Our target is a helix-turn-helix domain-containing protein from Parvibaculaceae, possibly just one domain of it. The site is a largely helical surface, together with a short strand at the N-terminus. Every effect on binding you hear about comes from a computed assessment of a modelled interface, with no experiment behind it.

Here is the target: MTKTLEAYRKKALRDPAVKAEYERLGPEFRIARAIIDARKTARLTQADLATRMGTTQSAIARMESGRQMPSTKTLMKVAEATGTELLVGFG

And here is our starting minibinder: QAEAELEEAGDTIKIKVKMKVGGKEYSAYESIKAKKIDKLTKKQAVEVLKSGHYAYLQILAKINQ

This is the structural model for those sequences.
């Protein structure tokens, strides 16, 4: 059986417990997306970024995976290595 | 333009994401251990939704390297 993820998501998020748990993990995904975007805007490969940060390509891949939350110091290093500014907001 | 699907494949459910950028198609997938999409527990439902994001991030990381 095949179903669209969008249709499944709409149905699943009607359950408040599922919605609450799903939304709790949003920041990890947004940060991973932001790191990818910063690297690509700077026209760097993962290996290029790793070299600039003094780390490994696998460490960059983990930060971009959405499966971990990098430290604030690490995020500042990403900003420096990509020539971008780290901006933080609370909404 | 991203498309994402769930597919029952034996004892796993595969979450597949595809995206076309600049005429090139990128794809990635994640799997969870479950047989039926309409019999997922709440924990499994959350994992399916997260897996969509994981697969999407894999594609974004690949685009133009």
């Amino acid at each position: 059986m095949t179903k669209t993820l969008e249709a499944y998501r709409k149905k699943a998020l009607r359950d408040p417990a599922v919605k609450a748990e799903y939304e709790r993990l949003g920041p990890e995904f947004r940060i991973a997306r932001a790191i990818i975007d910063a690297r690509k805007t700077a026209r760097l490969t993962q290996a290029d970024l790793a070299t600039r940060m003094g780390t490994t390509q696998s460490a960059i891949a983990r930060m971009e995976s959405g499966r971990q939350m990098p430290s604030t110091k690490t995020l500042m290093k990403v900003a420096e290595a990509t020539g971008t500014e780290l901006l933080v907001g609370f909404g | 333009q991203a498309e994402a699907e769930l597919e029952e494949a034996g004892d796993t459910i595969k979450i597949k994401v595809k995206m076309k950028v600049g005429g090139k198609e990128y794809s990635a997938y994640e799997s969870i251990k479950a047989k039926k999409i309409d019999k997922l527990t709440k924990k499994q439902a959350v994992e399916v939704l997260k897996s969509g994001h994981y697969a999407y991030l894999q594609i974004l990381a690949k685009i133009n390297q």

Each mutant is built on the best design so far, which I call the reference. The residues we replace are always the binder's, and the residues they touch are the target's.

We begin with Ala4 to Leu, Leu49 to Met and Leu60 to Ile. Ala4, on the binder's first strand, pairs backbones with target Leu5. On the helix, Leu49 rests against Tyr8, Arg9, Leu13 and Tyr22, and Leu60 against Arg33 and Ile36. The prediction places this mutant far below the reference. The strand pairing shifts by two residues and Met49 loses Tyr8, while Ile60 keeps the old contacts. The slipped register may be the main cost.

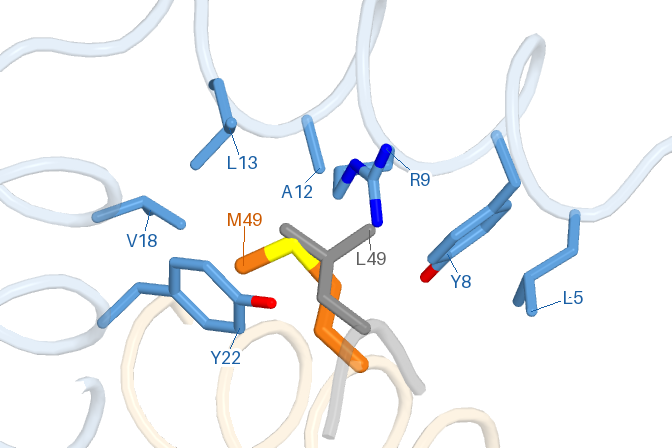
Leu49 to Met near target Tyr8, Arg9, Leu13 and Tyr22, with the old side chain gray, the new one orange and target residues blue. Each close-up shows one of several predicted models, with close polar atoms joined by dashes; the description keeps to bonds found in a majority of the models.

Now take Lys42 to Trp, Leu49 to Tyr and Ile63 to Arg. Lys42, early in the helix, touches Val18 and forms a salt bridge with Asp15. Leu49 has the contacts we just saw, and Ile63, in a loop, hydrogen-bonds through backbone to Lys40. The expected consequence for complex formation is a large loss. The complex cannot be modelled reliably, so crowding by the larger side chains is only a guess.

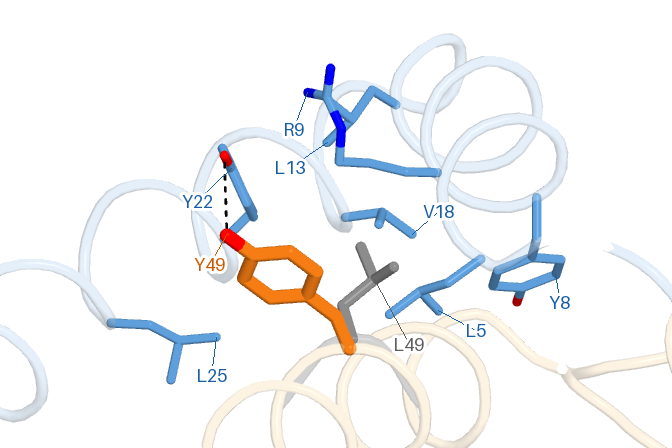
Leu49 to Tyr, with target Tyr8, Arg9, Leu13 and Tyr22.

Glu30 to Tyr changes a third-strand residue that forms a salt bridge with Arg67. This mutant is dropped, as it is predicted to bind worse. Tyrosine only grazes Arg67, which suggests that the negative charge is what earns its place here.

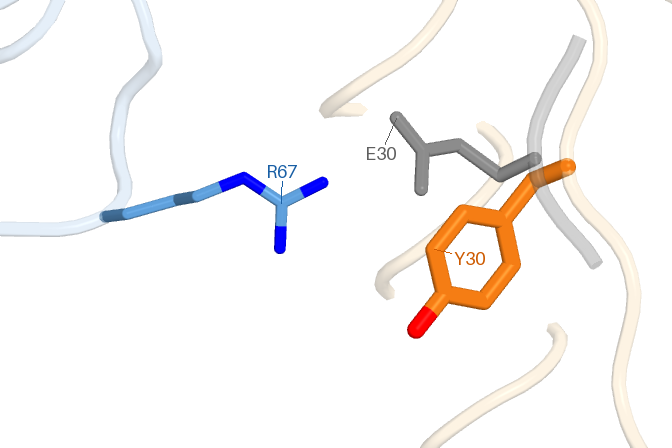
Glu30 to Tyr beside target Arg67.

What about Leu6 to Glu? Leu6 pairs its backbone with Lys3 and lays its side chain against Leu5 and Tyr8. Modelling puts the mutant well below the reference. No dependable arrangement emerges, but a charge would plausibly be unwelcome against those hydrophobic neighbors.

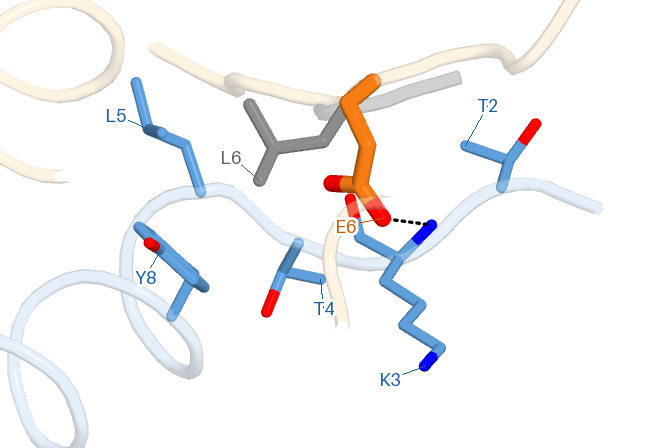
Leu6 to Glu, with target Lys3, Leu5 and Tyr8.

Next come Glu8 to Asp and Leu57 to Glu. Glu8, on the first strand, hydrogen-bonds to Met1 and leans on it, while Leu57, on the helix, covers Ala32, Arg33 and Ile36. For binding, the computed result is a heavy loss. Asp8 retains only the backbone pairing. Glu57 gains a salt bridge with Arg33 but leaves Ala32 and Ile36, and the new charge pair probably cannot repay that lost packing.

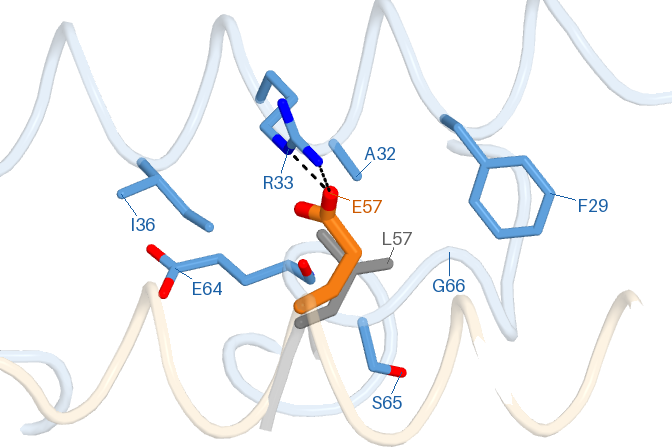
Leu57 to Glu among target Ala32, Arg33, Ile36 and Ser65.

Leu6 to Pro returns to the strand residue that touches Lys3, Leu5 and Tyr8. We discard this one, since its predicted binding is much weaker. Proline contacts Thr4 and Leu5, but the pairing with Lys3 disappears, as do binder Glu8's hydrogen bonds to Met1. Proline has no backbone NH to donate, so it likely disrupts the paired strands, besides losing the contact with Tyr8.

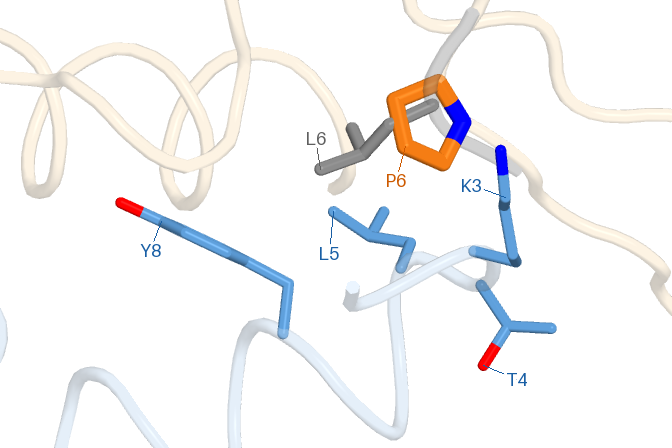
Leu6 to Pro, with target Lys3, Thr4, Leu5 and Tyr8.

Consider Glu8 to Asn, Ala45 to Thr and Leu49 to Phe. Glu8 holds Met1, helix residue Ala45 sits against Tyr8 and Val18, and Leu49 lies between Tyr8 and Tyr22. The calculation ranks this mutant far beneath the reference. Asn8 nearly lets go of Met1, Thr45 hydrogen-bonds to Tyr8 but loses Val18, and Phe49 exchanges Leu13 for Leu5 and Ala12. Larger residues may fit this patch poorly, though the loosened strand could matter just as much.

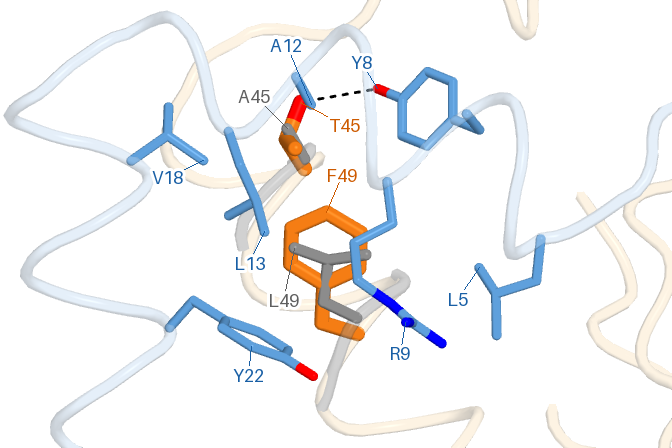
Leu49 to Phe and Ala45 to Thr, near target Tyr8, Ala12, Val18 and Tyr22.

Now we try Ala2 to Ile and Lys42 to Pro. Ala2, on the first strand, has no lasting target contact, and Lys42 touches Asp15 and Val18. The predicted effect on complex formation is a gain, and both replacements enter the reference. Ile2 still makes no steady contact, Pro42 gives up the salt bridge, and binder Asp38 now touches Met1. The contacts hardly explain the gain. Proline often suits the start of a helix, but we cannot separate its contribution from that of Ile2.

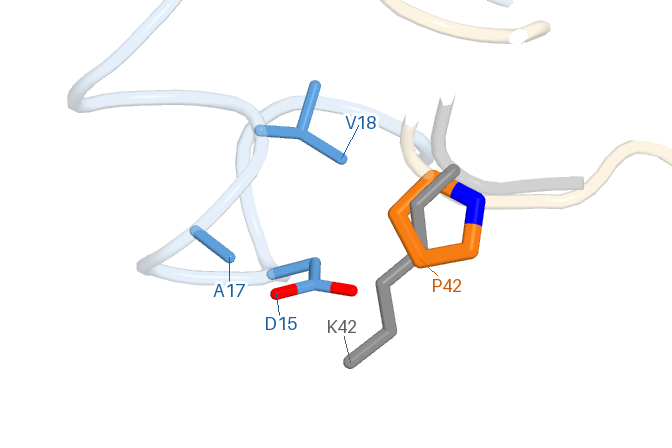
Lys42 to Pro near target Asp15 and Val18.

His53 to Arg alters a mid-helix residue that hydrogen-bonds to Tyr22 and lies against it and Phe29. This mutant is a keeper, predicted to bind better, and becomes the reference. Arginine preserves those contacts and also hydrogen-bonds to the backbone of Tyr22, while binder Tyr56 takes over from Tyr54 against Phe29. Its length probably lets it lie along the aromatic rings and still reach the backbone.

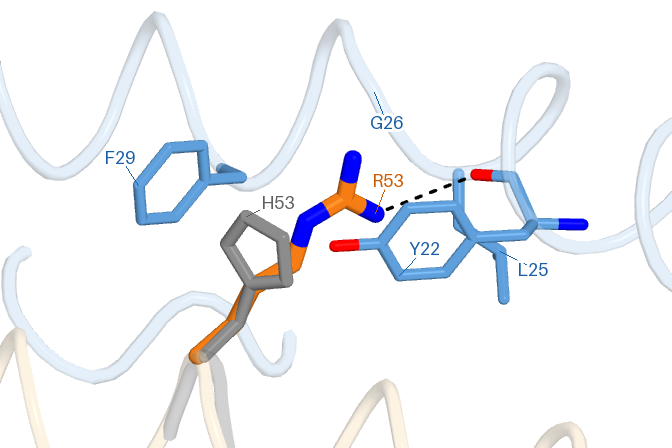
His53 to Arg, with target Tyr22, Leu25, Gly26 and Phe29.

Gln65 to Asn shortens the binder's C-terminal residue, which only brushes Arg39, Leu44, Thr45 and Gln46. The prediction has it about level with the reference, which we leave unchanged. Asparagine is similarly loose near Arg39, Lys40 and Thr45, so neither amide seems to contribute much.

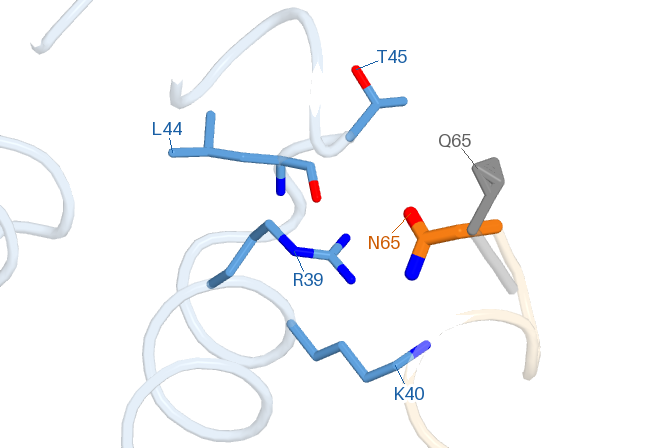
Gln65 to Asn near target Arg39, Lys40, Leu44 and Thr45.

Take Glu5 to Tyr with Leu57 to Ser. Glu5, on the first strand, touches Thr2, and Leu57 now spans Phe29, Ala32, Arg33 and Ile36. The modelled consequence for binding is a steep loss. Tyr5 merely skims the target's strand, Ser57 touches only Ser65, and binder Arg53 loses its bond to the Tyr22 backbone. A small polar residue at 57 probably leaves the hydrophobic patch unfilled.

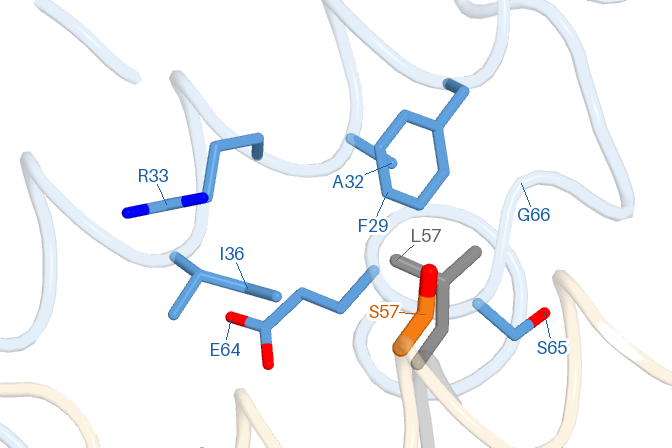
Leu57 to Ser, with target Phe29, Ala32, Arg33, Ile36 and Ser65.

Then we have Glu7 to Tyr, Tyr54 to Glu and Ala61 to Phe. Glu7, on the strand, grazes Met1 and Thr2. On the helix, Tyr54 lies against Gly66 and Arg67, and Ala61 makes a backbone hydrogen bond to Arg39. This mutant goes, with far weaker binding expected. Tyr7 touches Thr2, and Phe61 trades Arg39 for Gln46. Glu54 forms a salt bridge with Arg67, but binder Glu30 loses its own, and hydrogen bonds to Arg33 and Lys40 vanish. The two glutamates may compete, and the phenyl ring may displace the helix end.

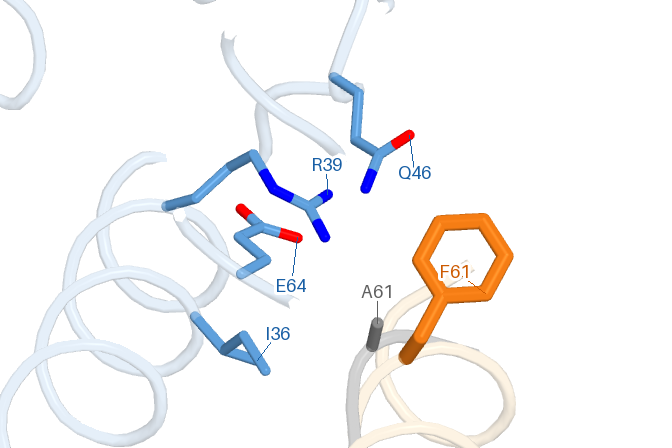
Ala61 to Phe among target Ile36, Arg39, Gln46 and Glu64.

Here are three helix replacements: Leu49 to Ile, Tyr54 to Trp and Tyr56 to Gln. Leu49 reaches Leu13 among its other neighbors, Tyr54 touches Gly66 and Arg67, and Tyr56 rests on Phe29 and hydrogen-bonds to Arg33. The computed ranking falls far short of the reference. Trp54 adds a hydrogen bond to the Gly66 backbone, but Ile49 loses Leu13, Gln56 scarcely reaches Arg33, and binder Arg53 loses its bond to the Tyr22 backbone. Thinner packing along the helix likely outweighs the new bond.

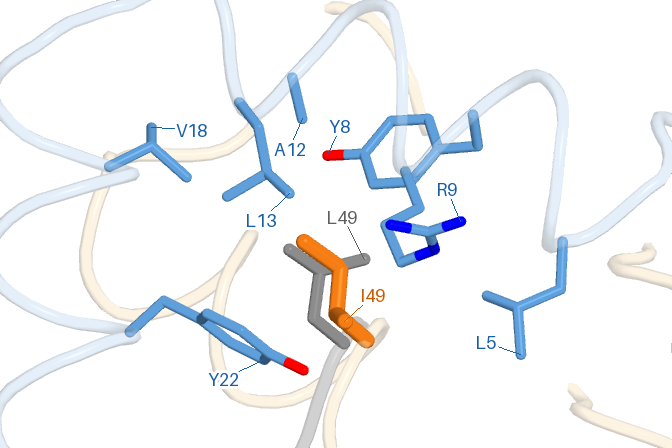
Leu49 to Ile, with target Tyr8, Arg9, Leu13 and Tyr22.

Now look at Glu8 to Arg, Lys50 to Gln and Leu57 to Gln. Glu8 grips Met1, helix residue Lys50 touches Leu25, and Leu57 covers the patch around Ala32 and Ile36. For the complex, the forecast is a major loss. Gln50 adds Phe29, but Arg8 all but releases Met1, and Gln57 turns toward Ser65 and the Glu64 backbone. Once again, a polar residue at 57 abandons Ala32 and Ile36, a plausible cost alongside the weakened strand.

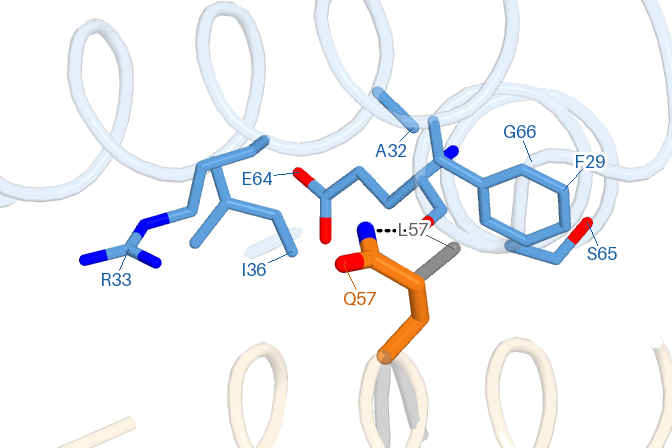
Leu57 to Gln, with target Phe29, Ala32, Ile36, Glu64 and Ser65.

Next are Lys50 to Arg, Tyr54 to Ile and Ile59 to Ala, all on the helix. Lys50 touches Leu25, Tyr54 touches Gly66 and Arg67, and Ile59 has no stable target contact. We keep all three as the new reference, because binding is predicted to improve. Arg50 stays on Leu25 and adds a salt bridge with Glu28, despite lying near the like charge of Arg67. Ile54 keeps Arg67, and Ala59 remains out of contact. The salt bridge is an attractive explanation, but no mutant tests it alone.

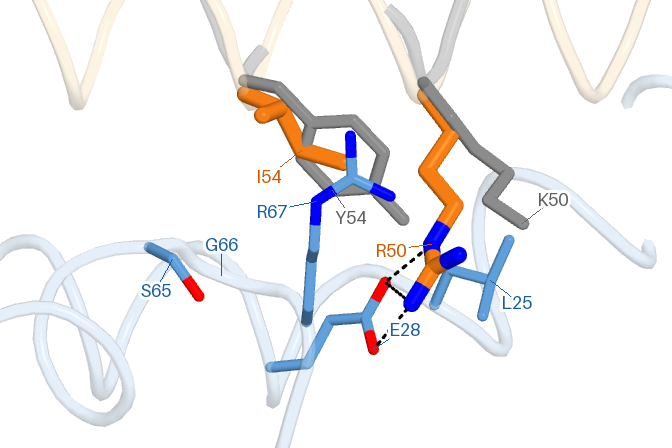
Lys50 to Arg and Tyr54 to Ile, with target Leu25, Glu28, Gly66 and Arg67.

Consider Ile15 to Tyr, on the second strand, with Gly52 to Asp, on the helix. Both original residues make only glancing contact with Leu5. The model places this mutant a long way below the reference. Tyr15 has no steady target contact, while Asp52 presses on Leu5 and forms a salt bridge with Arg9. Binder Glu8 and Asp38 both lose contacts with Met1, so the added bulk may disturb how the target's N-terminus sits.

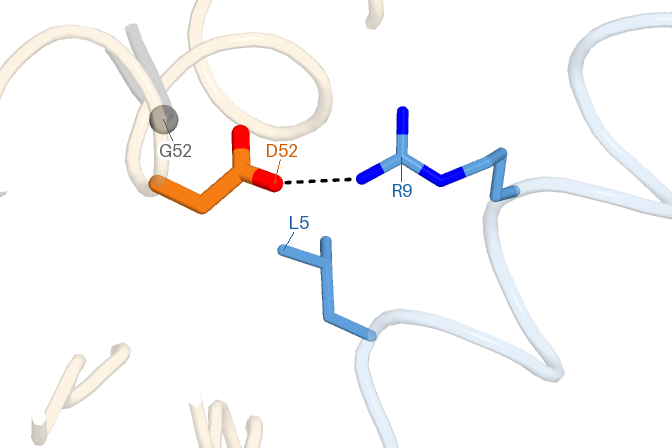
Gly52 to Asp near target Leu5 and Arg9, with the old binder overlaid on the new pose.

That leaves, as our best design, the one carrying Ile2, Pro42, Arg50, Arg53, Ile54 and Ala59. It is predicted to bind far better than the start, and its interface is modelled with confidence.

Its sequence is: QIEAELEEAGDTIKIKVKMKVGGKEYSAYESIKAKKIDKLTPKQAVEVLRSGRIAYLQALAKINQ

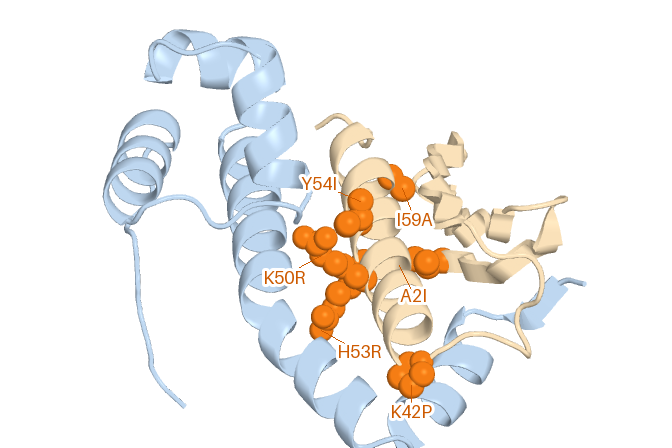
The whole final complex, with the target pale blue, the binder pale orange and side chains that differ from the start as orange spheres.

So what does this target want? The predictions favor a binder strand that pairs, through positions 4, 6 and 8, with the target's N-terminus, with leucine at 6 against target Tyr8 and glutamate at 8 holding Met1. Along the binder's helix they favor a small residue at 45, leucines at 49 and 57 on the hydrophobic patches, and tyrosine at 56 against Phe29 and Arg33, although those positions only ever change in combination.

Among the binder's charged residues, single replacements support Arg53 reaching target Tyr22 and Glu30 facing target Arg67. Arg50 beside target Glu28, Ile54 and Pro42 are favored only as members of groups. The predictions argue against charge or proline at 6 and, less directly, against polar residues at 57 and extra bulk around 45, 49 and 52. Above all, they caution against buying a new salt bridge or hydrogen bond at the expense of the packing and strand pairing already in place.